Target, the acyl carrier protein of Sorangiineae bacterium MSr11954: MASENDILSVVREIVRGTLKGDMLEDDADIFDAGATSLTVVDLQLQLEERLNRRAPTHRLMASPSIQGWATIYSSAQAGPAT

Starting nanobody, numbered sequentially along its chain: EVQLVESGGGLVQAGGSLGLSCSASGLNVENAIWGWYRQAPGKQREFVARIYLTGSTYYADTVKGRFTISRDNAKNTVYLQMNSLKPEDTAVYYCSSVGGNLEDYWGQGTLVTVSS

Co-folded model of the target and the binder:
Amino acid sequence: MASENDILSVVREIVRGTLKGDMLEDDADIFDAGATSLTVVDLQLQLEERLNRRAPTHRLMASPSIQGWATIYSSAQAGPAT
Amino acid sequence: EVQLVESGGGLVQAGGSLGLSCSASGLNVENAIWGWYRQAPGKQREFVARIYLTGSTYYADTVKGRFTISRDNAKNTVYLQMNSLKPEDTAVYYCSSVGGNLEDYWGQGTLVTVSS
């Protein structure tokens, strides 16, 4: 069971690791930090596997920050297998 | 034009090892997300392994600890090393990619048969 703080920590780890941005602020726009559409899909897949939760790609692109994604994933239903 | 060609399939005894290759053309291996999938006769295709843009990997529980996905950017090739093979690993193995245009690409598959 993941809390909002646990989810935020996971999102921060994965986003900063992928973008090589140790100093990326939680509210910074990841596209400004060098993310592309492929980057979003890559991160989405990593986060789904790590969090066992899914989020629509269009929501992730509309709130493109560590904090925005943490909020999205905190409200997402944990998915059993499909 | 993007093309993926799998190779390395064949017949192997249970407990044995086999290495699969996926040669890519039309895209650079380091600029795509790569996966291996397999389909046994009469079954749905299932996920086997993925390697992300960063080089981080993820595996299906059924293969974890036995299979290893890797890539060689210089050879523009993705690999699946399969160890401790079981008869239930018998399947056609496919490599797949998602590139910068977000299109899915698939190879034609290579057959792996594991005999007991």

All structures and effects described here are a model's predictions, unverified by experiment.

## Trial 1: R50L

R50L replaced a positively charged CDR2 residue with a hydrophobic one. The starting nanobody had no reliable pose, so R50 had no known contacts. The mutation was worth a look, because it impaired predicted binding. The variant's placement was also uncertain, leaving the result tentative and unexplained. The starting design stayed.

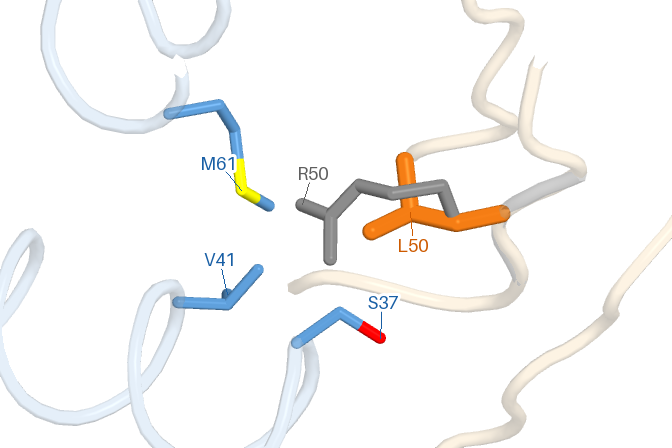
R50L near target S37, V41 and M61, with the old binder laid onto the new pose, the old side chain gray, the new one orange and target residues blue. Each close-up shows one of several predicted models, with close polar atoms joined by dashes; a bond that most other predictions lack is treated as absent in the text.

## Trial 2: Y52I

Y52I exchanged an aromatic CDR2 residue, whose partners were likewise unknown, for a branched aliphatic one. Basically, it pushed predicted binding downward. With neither design convincingly docked, no lost contact could be blamed, and Y52 remained.

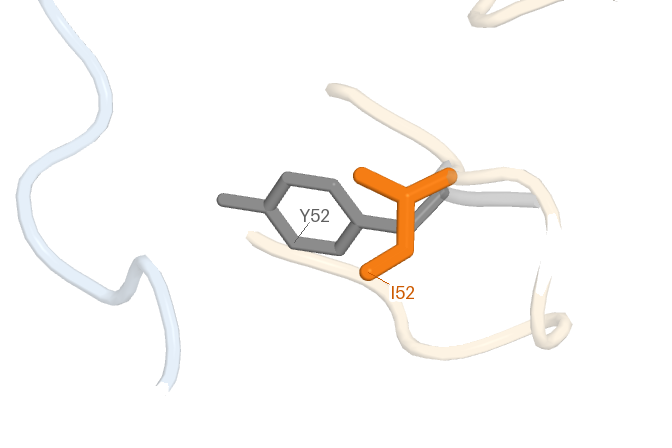
Y52I, with the old binder laid onto the new pose and no target residue close enough to draw.

## Trial 3: R50D

R50D reversed the charge at binder position 50, which still had no established contacts. It rendered the modelled binder less sticky toward the target and was dropped. Neither leucine nor aspartate had matched arginine here, but without a trustworthy pose that was weak evidence.

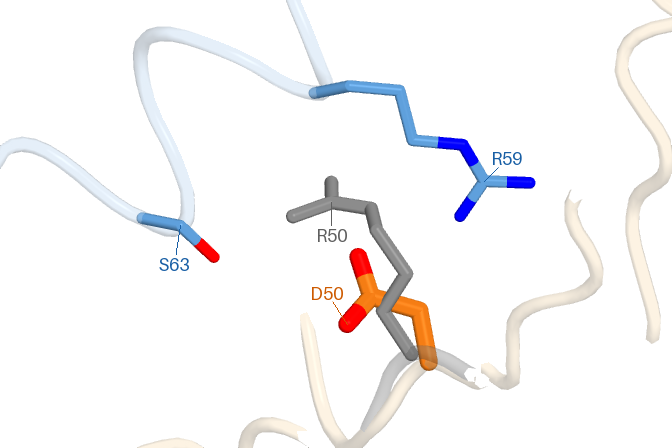
R50D near target R59 and S63, with the old binder laid onto the new pose.

## Trial 4: A32W

A32W put a large ring in place of a CDR1 methyl group with no assignable partner. The predicted effect was weaker binding. The pose remained unresolved and offered no explanation, and the starting nanobody was still the best design so far.

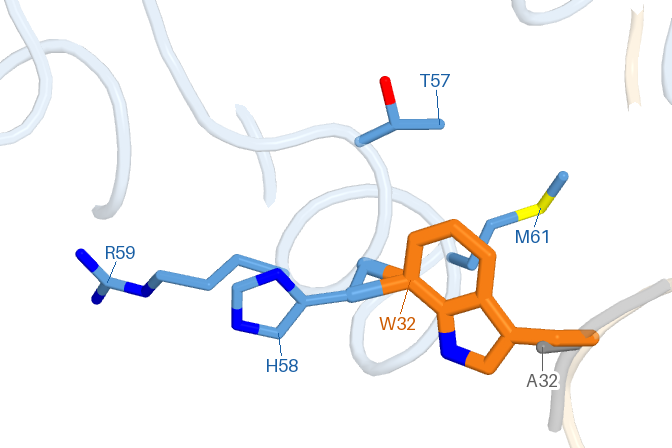
A32W near target T57, H58, R59 and M61, with the old binder laid onto the new pose.

## Trial 5: Y58D

Y58D replaced another CDR2 tyrosine of unknown contacts with a short acidic residue. This mutation deserved a look, because it improved predicted binding, and it became part of the best design so far.

A credible pose now emerged, with binder D58 resting against target E49. Two nearby negative charges ordinarily repel, so this pairing did not explain the gain. Perhaps removing the bulky ring let the loop settle against the target.

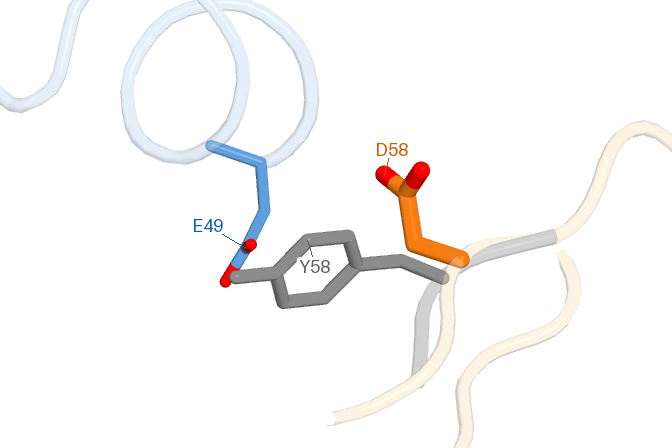
Y58D beside target E49.

## Trial 6: T54N, D58R and V98I

T54N and D58R altered CDR2, while V98I altered CDR3. Beforehand, binder T54 lay against target T18, D58 met target E49, and V98 grazed target L38. Basically, the three pushed predicted binding far downward, and all were discarded.

The pose was no longer reliable. Arginine at binder position 58 might have seemed a natural partner for target E49, but complementary charges help only if the geometry permits. No single mutation could be held responsible.

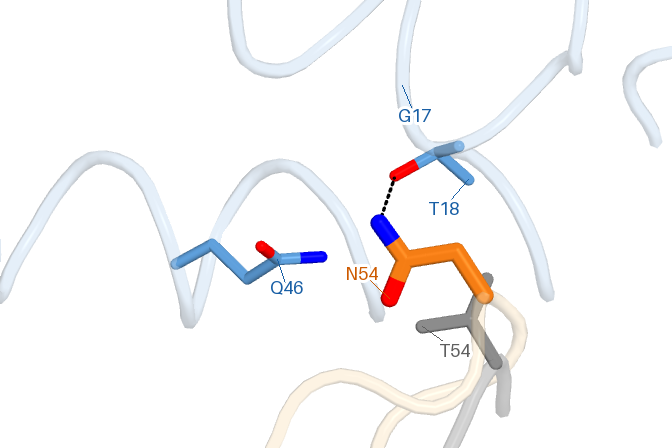
T54N near target G17, T18 and Q46.

## Trial 7: T54R

T54R put a long, positively charged side chain where the binder's threonine touched target T18. It made the modelled binder stickier toward the target and was carried forward.

Binder R54 kept the contact with target T18, in a helix, and also reached K20, in the adjoining loop. Arginine and lysine both have substantial hydrocarbon stems, so the added packing may have outweighed the repulsion between their positive tips.

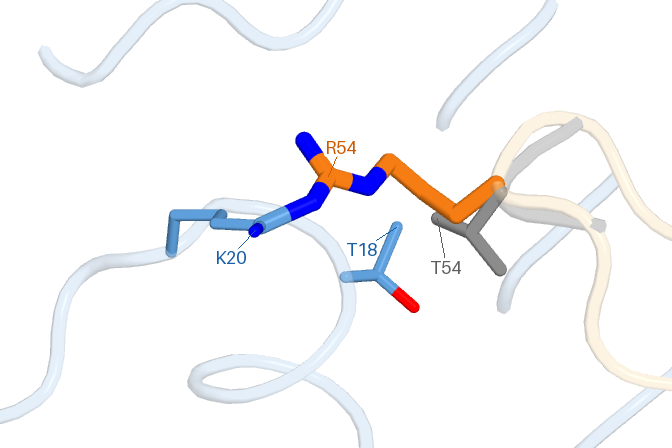
T54R beside target T18 and K20.

## Trial 8: W34N, V98I and G100E

W34N changed a CDR1 residue with no consistent target contact. V98I and G100E changed two CDR3 residues that each brushed target L38. Their combined effect was predicted to be stronger binding, and all three entered the best design so far.

Binder I98 now lightly touched target V41 and L45 as well as L38, while E100 still only brushed L38 and N34 had no lasting contact. Isoleucine's extra carbon plausibly suited this hydrophobic helical face. However, V98I was never tried alone and had also appeared in the rejected trial 6, so the credit belonged to the group.

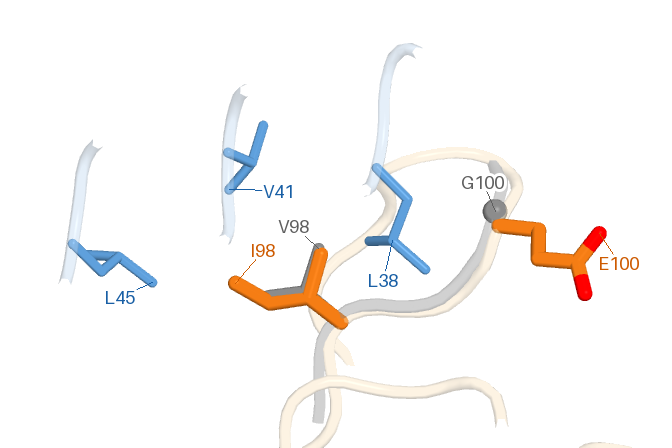
V98I and G100E near target L38, V41 and L45.

## Trial 9: N31Q

N31Q lengthened a CDR1 amide that skimmed target L38. It was instructive because it left predicted binding about where it was. Binder Q31 made the same faint contact, suggesting that length mattered little at this edge of the interface. N31 was retained.

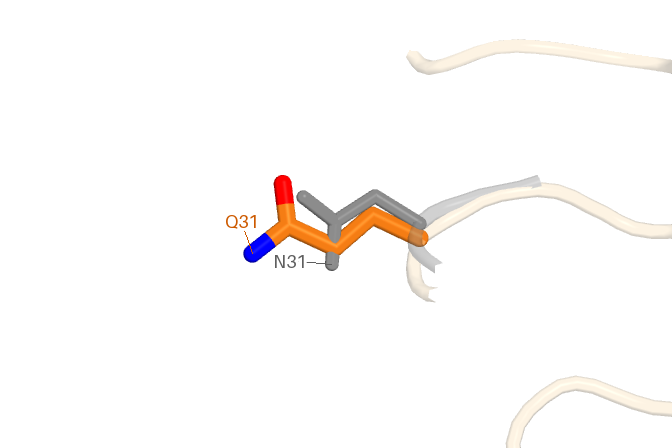
N31Q, with no target residue close enough to draw.

## Trial 10: E30S, A32S and E103N

E30S and A32S changed CDR1, and E103N changed CDR3. Of the original residues, only A32 reached the target, just touching L38. Basically, the set pushed predicted binding nowhere, and it was not adopted.

Binder S32 kept that light touch, while S30 and N103 formed no persistent contacts. The two lost negative charges probably lay too far from the interface to matter much.

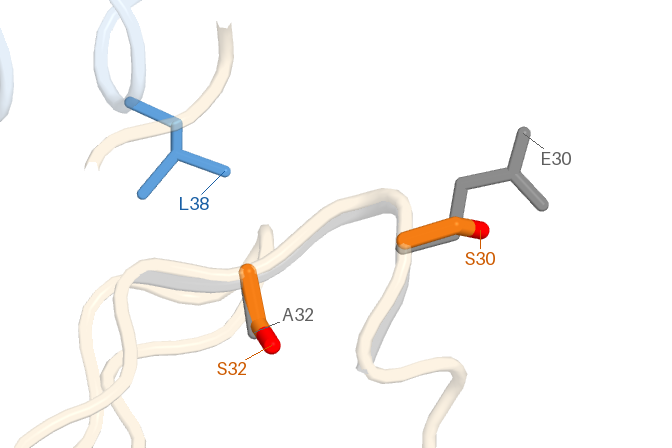
A32S and E30S, shown with target L38.

## Trial 11: Y52F, R54L and E100D

Y52F removed a hydroxyl from the binder ring lying on target D42, L45 and Q46. R54L shortened the residue spanning target T18 and K20, and E100D shortened an acid grazing target L38. Together they rendered the modelled binder far less sticky, and none was kept.

Binder F52 and D100 retained their partners, but L54 reached only target T18. Losing K20 fitted the idea from trial 7 that reach mattered here. The tyrosine hydroxyl may also have suited its partly polar surroundings, and the trial could not separate these possibilities.

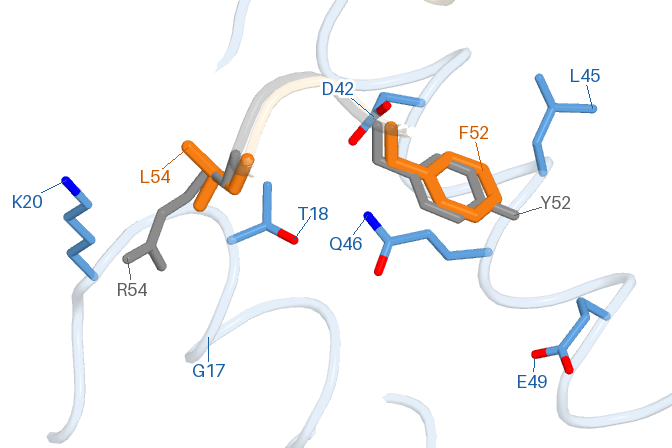
Y52F and R54L amid target residues including T18, K20, D42, L45 and Q46.

## Trial 12: E103N

E103N, now alone, neutralized a CDR3 residue that had no regular target partner. The predicted effect was neither stronger nor weaker binding. Binder N103 found no partner either, supporting the view that this charge contributed little. The best design so far was unchanged.

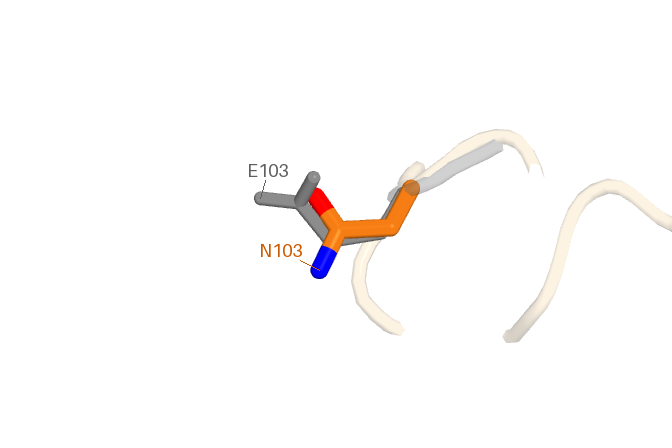
E103N, with no target residue near enough to show.

## Trial 13: N101D

N101D added a negative charge at another CDR3 position lacking stable target contact. It merited a look because it did not appreciably move predicted binding. Binder D101 had nothing consistent to pair with, which probably explained the indifference, and N101 stayed.

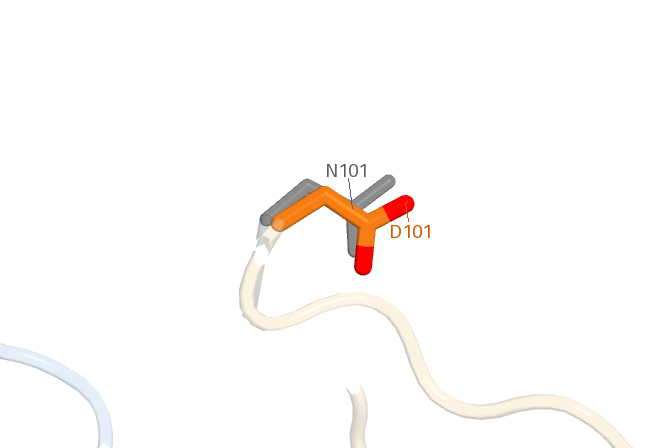
N101D, with no target residue within drawing range.

## Trial 14: N28S, N31Q and E103N

N28S in CDR1 was combined with N31Q and E103N. Binder N28 and E103 had no sustained target contacts, and N31 skimmed target L38. Basically, the combination left predicted binding level and was set aside. The contacts were unchanged too, as might be expected of mild substitutions outside the main interface.

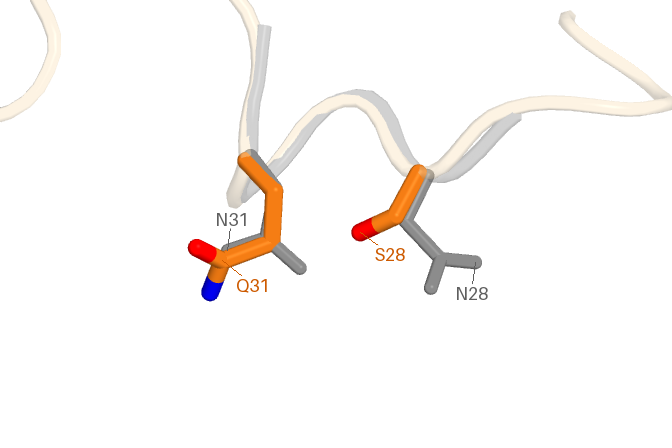
N31Q and N28S, with no target residue close enough to draw.

## Trial 15: L53V

L53V shortened a CDR2 residue that packed against target L38 and D42 and made a backbone hydrogen bond to D42. It left the modelled binder much less sticky toward the target, so L53 was kept.

Binder V53 had the same partners and the same hydrogen bond, so the contacts alone did not account for the loss. Valine is smaller and branches closer to the backbone, and it may have filled the space less well or strained the loop.

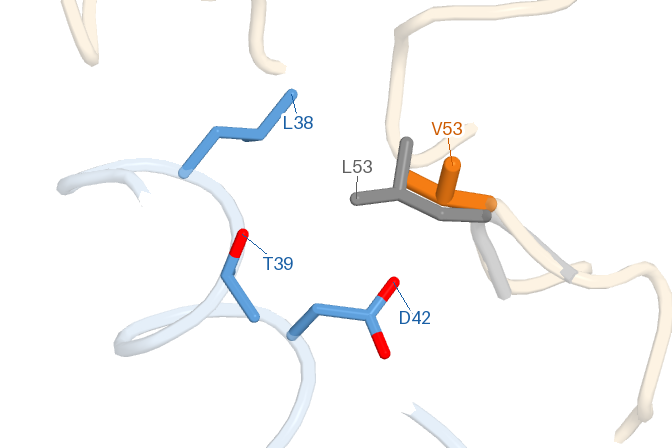
L53V beside target L38, T39 and D42.

## Trial 16: A32K, I33W and D58T

A32K and I33W enlarged neighboring CDR1 residues, while D58T removed a CDR2 charge. Binder A32 had brushed target L38, I33 had nestled against target L38, V41, D42 and L45, and D58 had met target E49. The computed effect was much weaker binding, and the set was rejected.

The model could no longer place the binder with confidence. Tryptophan may have been too large for the space that isoleucine occupied, although either accompanying mutation could have contributed.

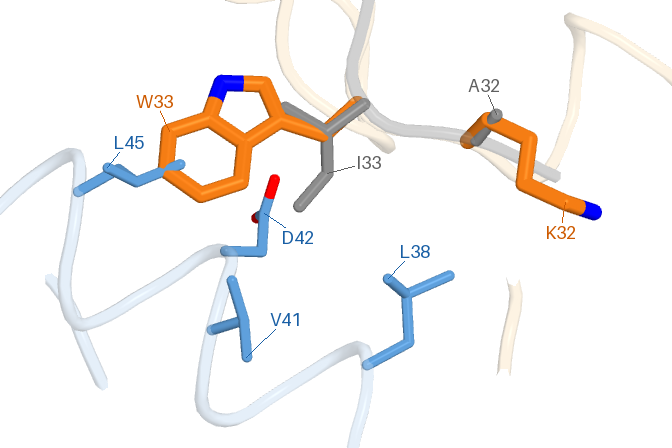
I33W and A32K near target L38, V41, D42 and L45, with the variant laid onto the earlier design's pose.

## Trial 17: Y52R, D58R and G99L

Y52R and D58R put arginines into CDR2, and G99L added a side chain in CDR3. Binder Y52 had covered target D42, L45 and Q46, D58 had touched target E49, and G99 had grazed target L38. The combination was worth examining, because it severely impaired predicted binding, and it was not retained.

No dependable pose survived. The nearby target acids might have welcomed arginine, but losing the tyrosine ring or the flexible glycine could have cost more. D58R had now appeared in two such losses without being tested alone.

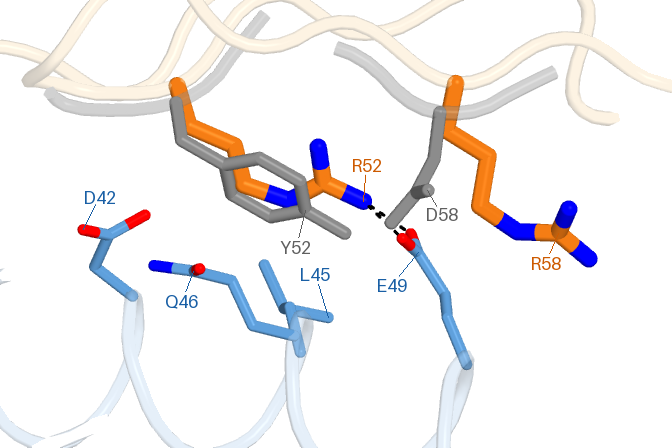
Y52R and D58R near target D42, L45, Q46 and E49.

## What the predictions favor

The best design overall came from trial 8 and carried W34N, T54R, Y58D, V98I and G100E. Its predicted binding was far better than that of the start, although the interface was modelled with only moderate confidence.

Final nanobody: EVQLVESGGGLVQAGGSLGLSCSASGLNVENAINGWYRQAPGKQREFVARIYLRGSTDYADTVKGRFTISRDNAKNTVYLQMNSLKPEDTAVYYCSSIGENLEDYWGQGTLVTVSS

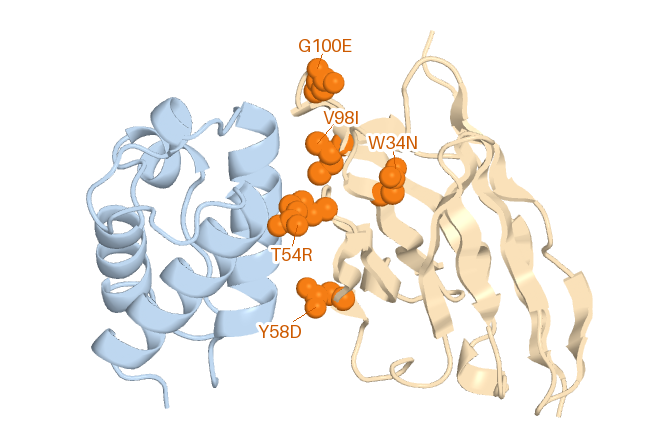
The whole final complex, with the target pale blue, the binder pale orange and side chains differing from the start as orange spheres.

The predictions favored a binder that covered the target's helical face at L38, V41, D42, L45 and Q46, chiefly through CDR2. Medium-sized hydrophobic residues suited this surface: binder I33 lay across its center, L102 met target S37 and L38, and I98 added light contacts. Binder position 53 preferred leucine to valine and supplied a backbone hydrogen bond to target D42. Binder Y52 laid an aromatic ring over target D42, L45 and Q46, while R50 packed against L45.

At the edges, the model favored a long arginine at binder position 54, reaching target T18 and K20, and a short aspartate at 58, beside target E49. Both sat near like charges, so fit appeared to matter more than simple charge matching. Binder positions 28, 30, 31, 101 and 103 tolerated the polar substitutions tried, as did 32 with serine.

The clearest mutation to avoid was L53V. Evidence from combined mutations also argued, less directly, against enlarging binder positions 32, 33 or 99, replacing Y52 or D58, and shortening R54.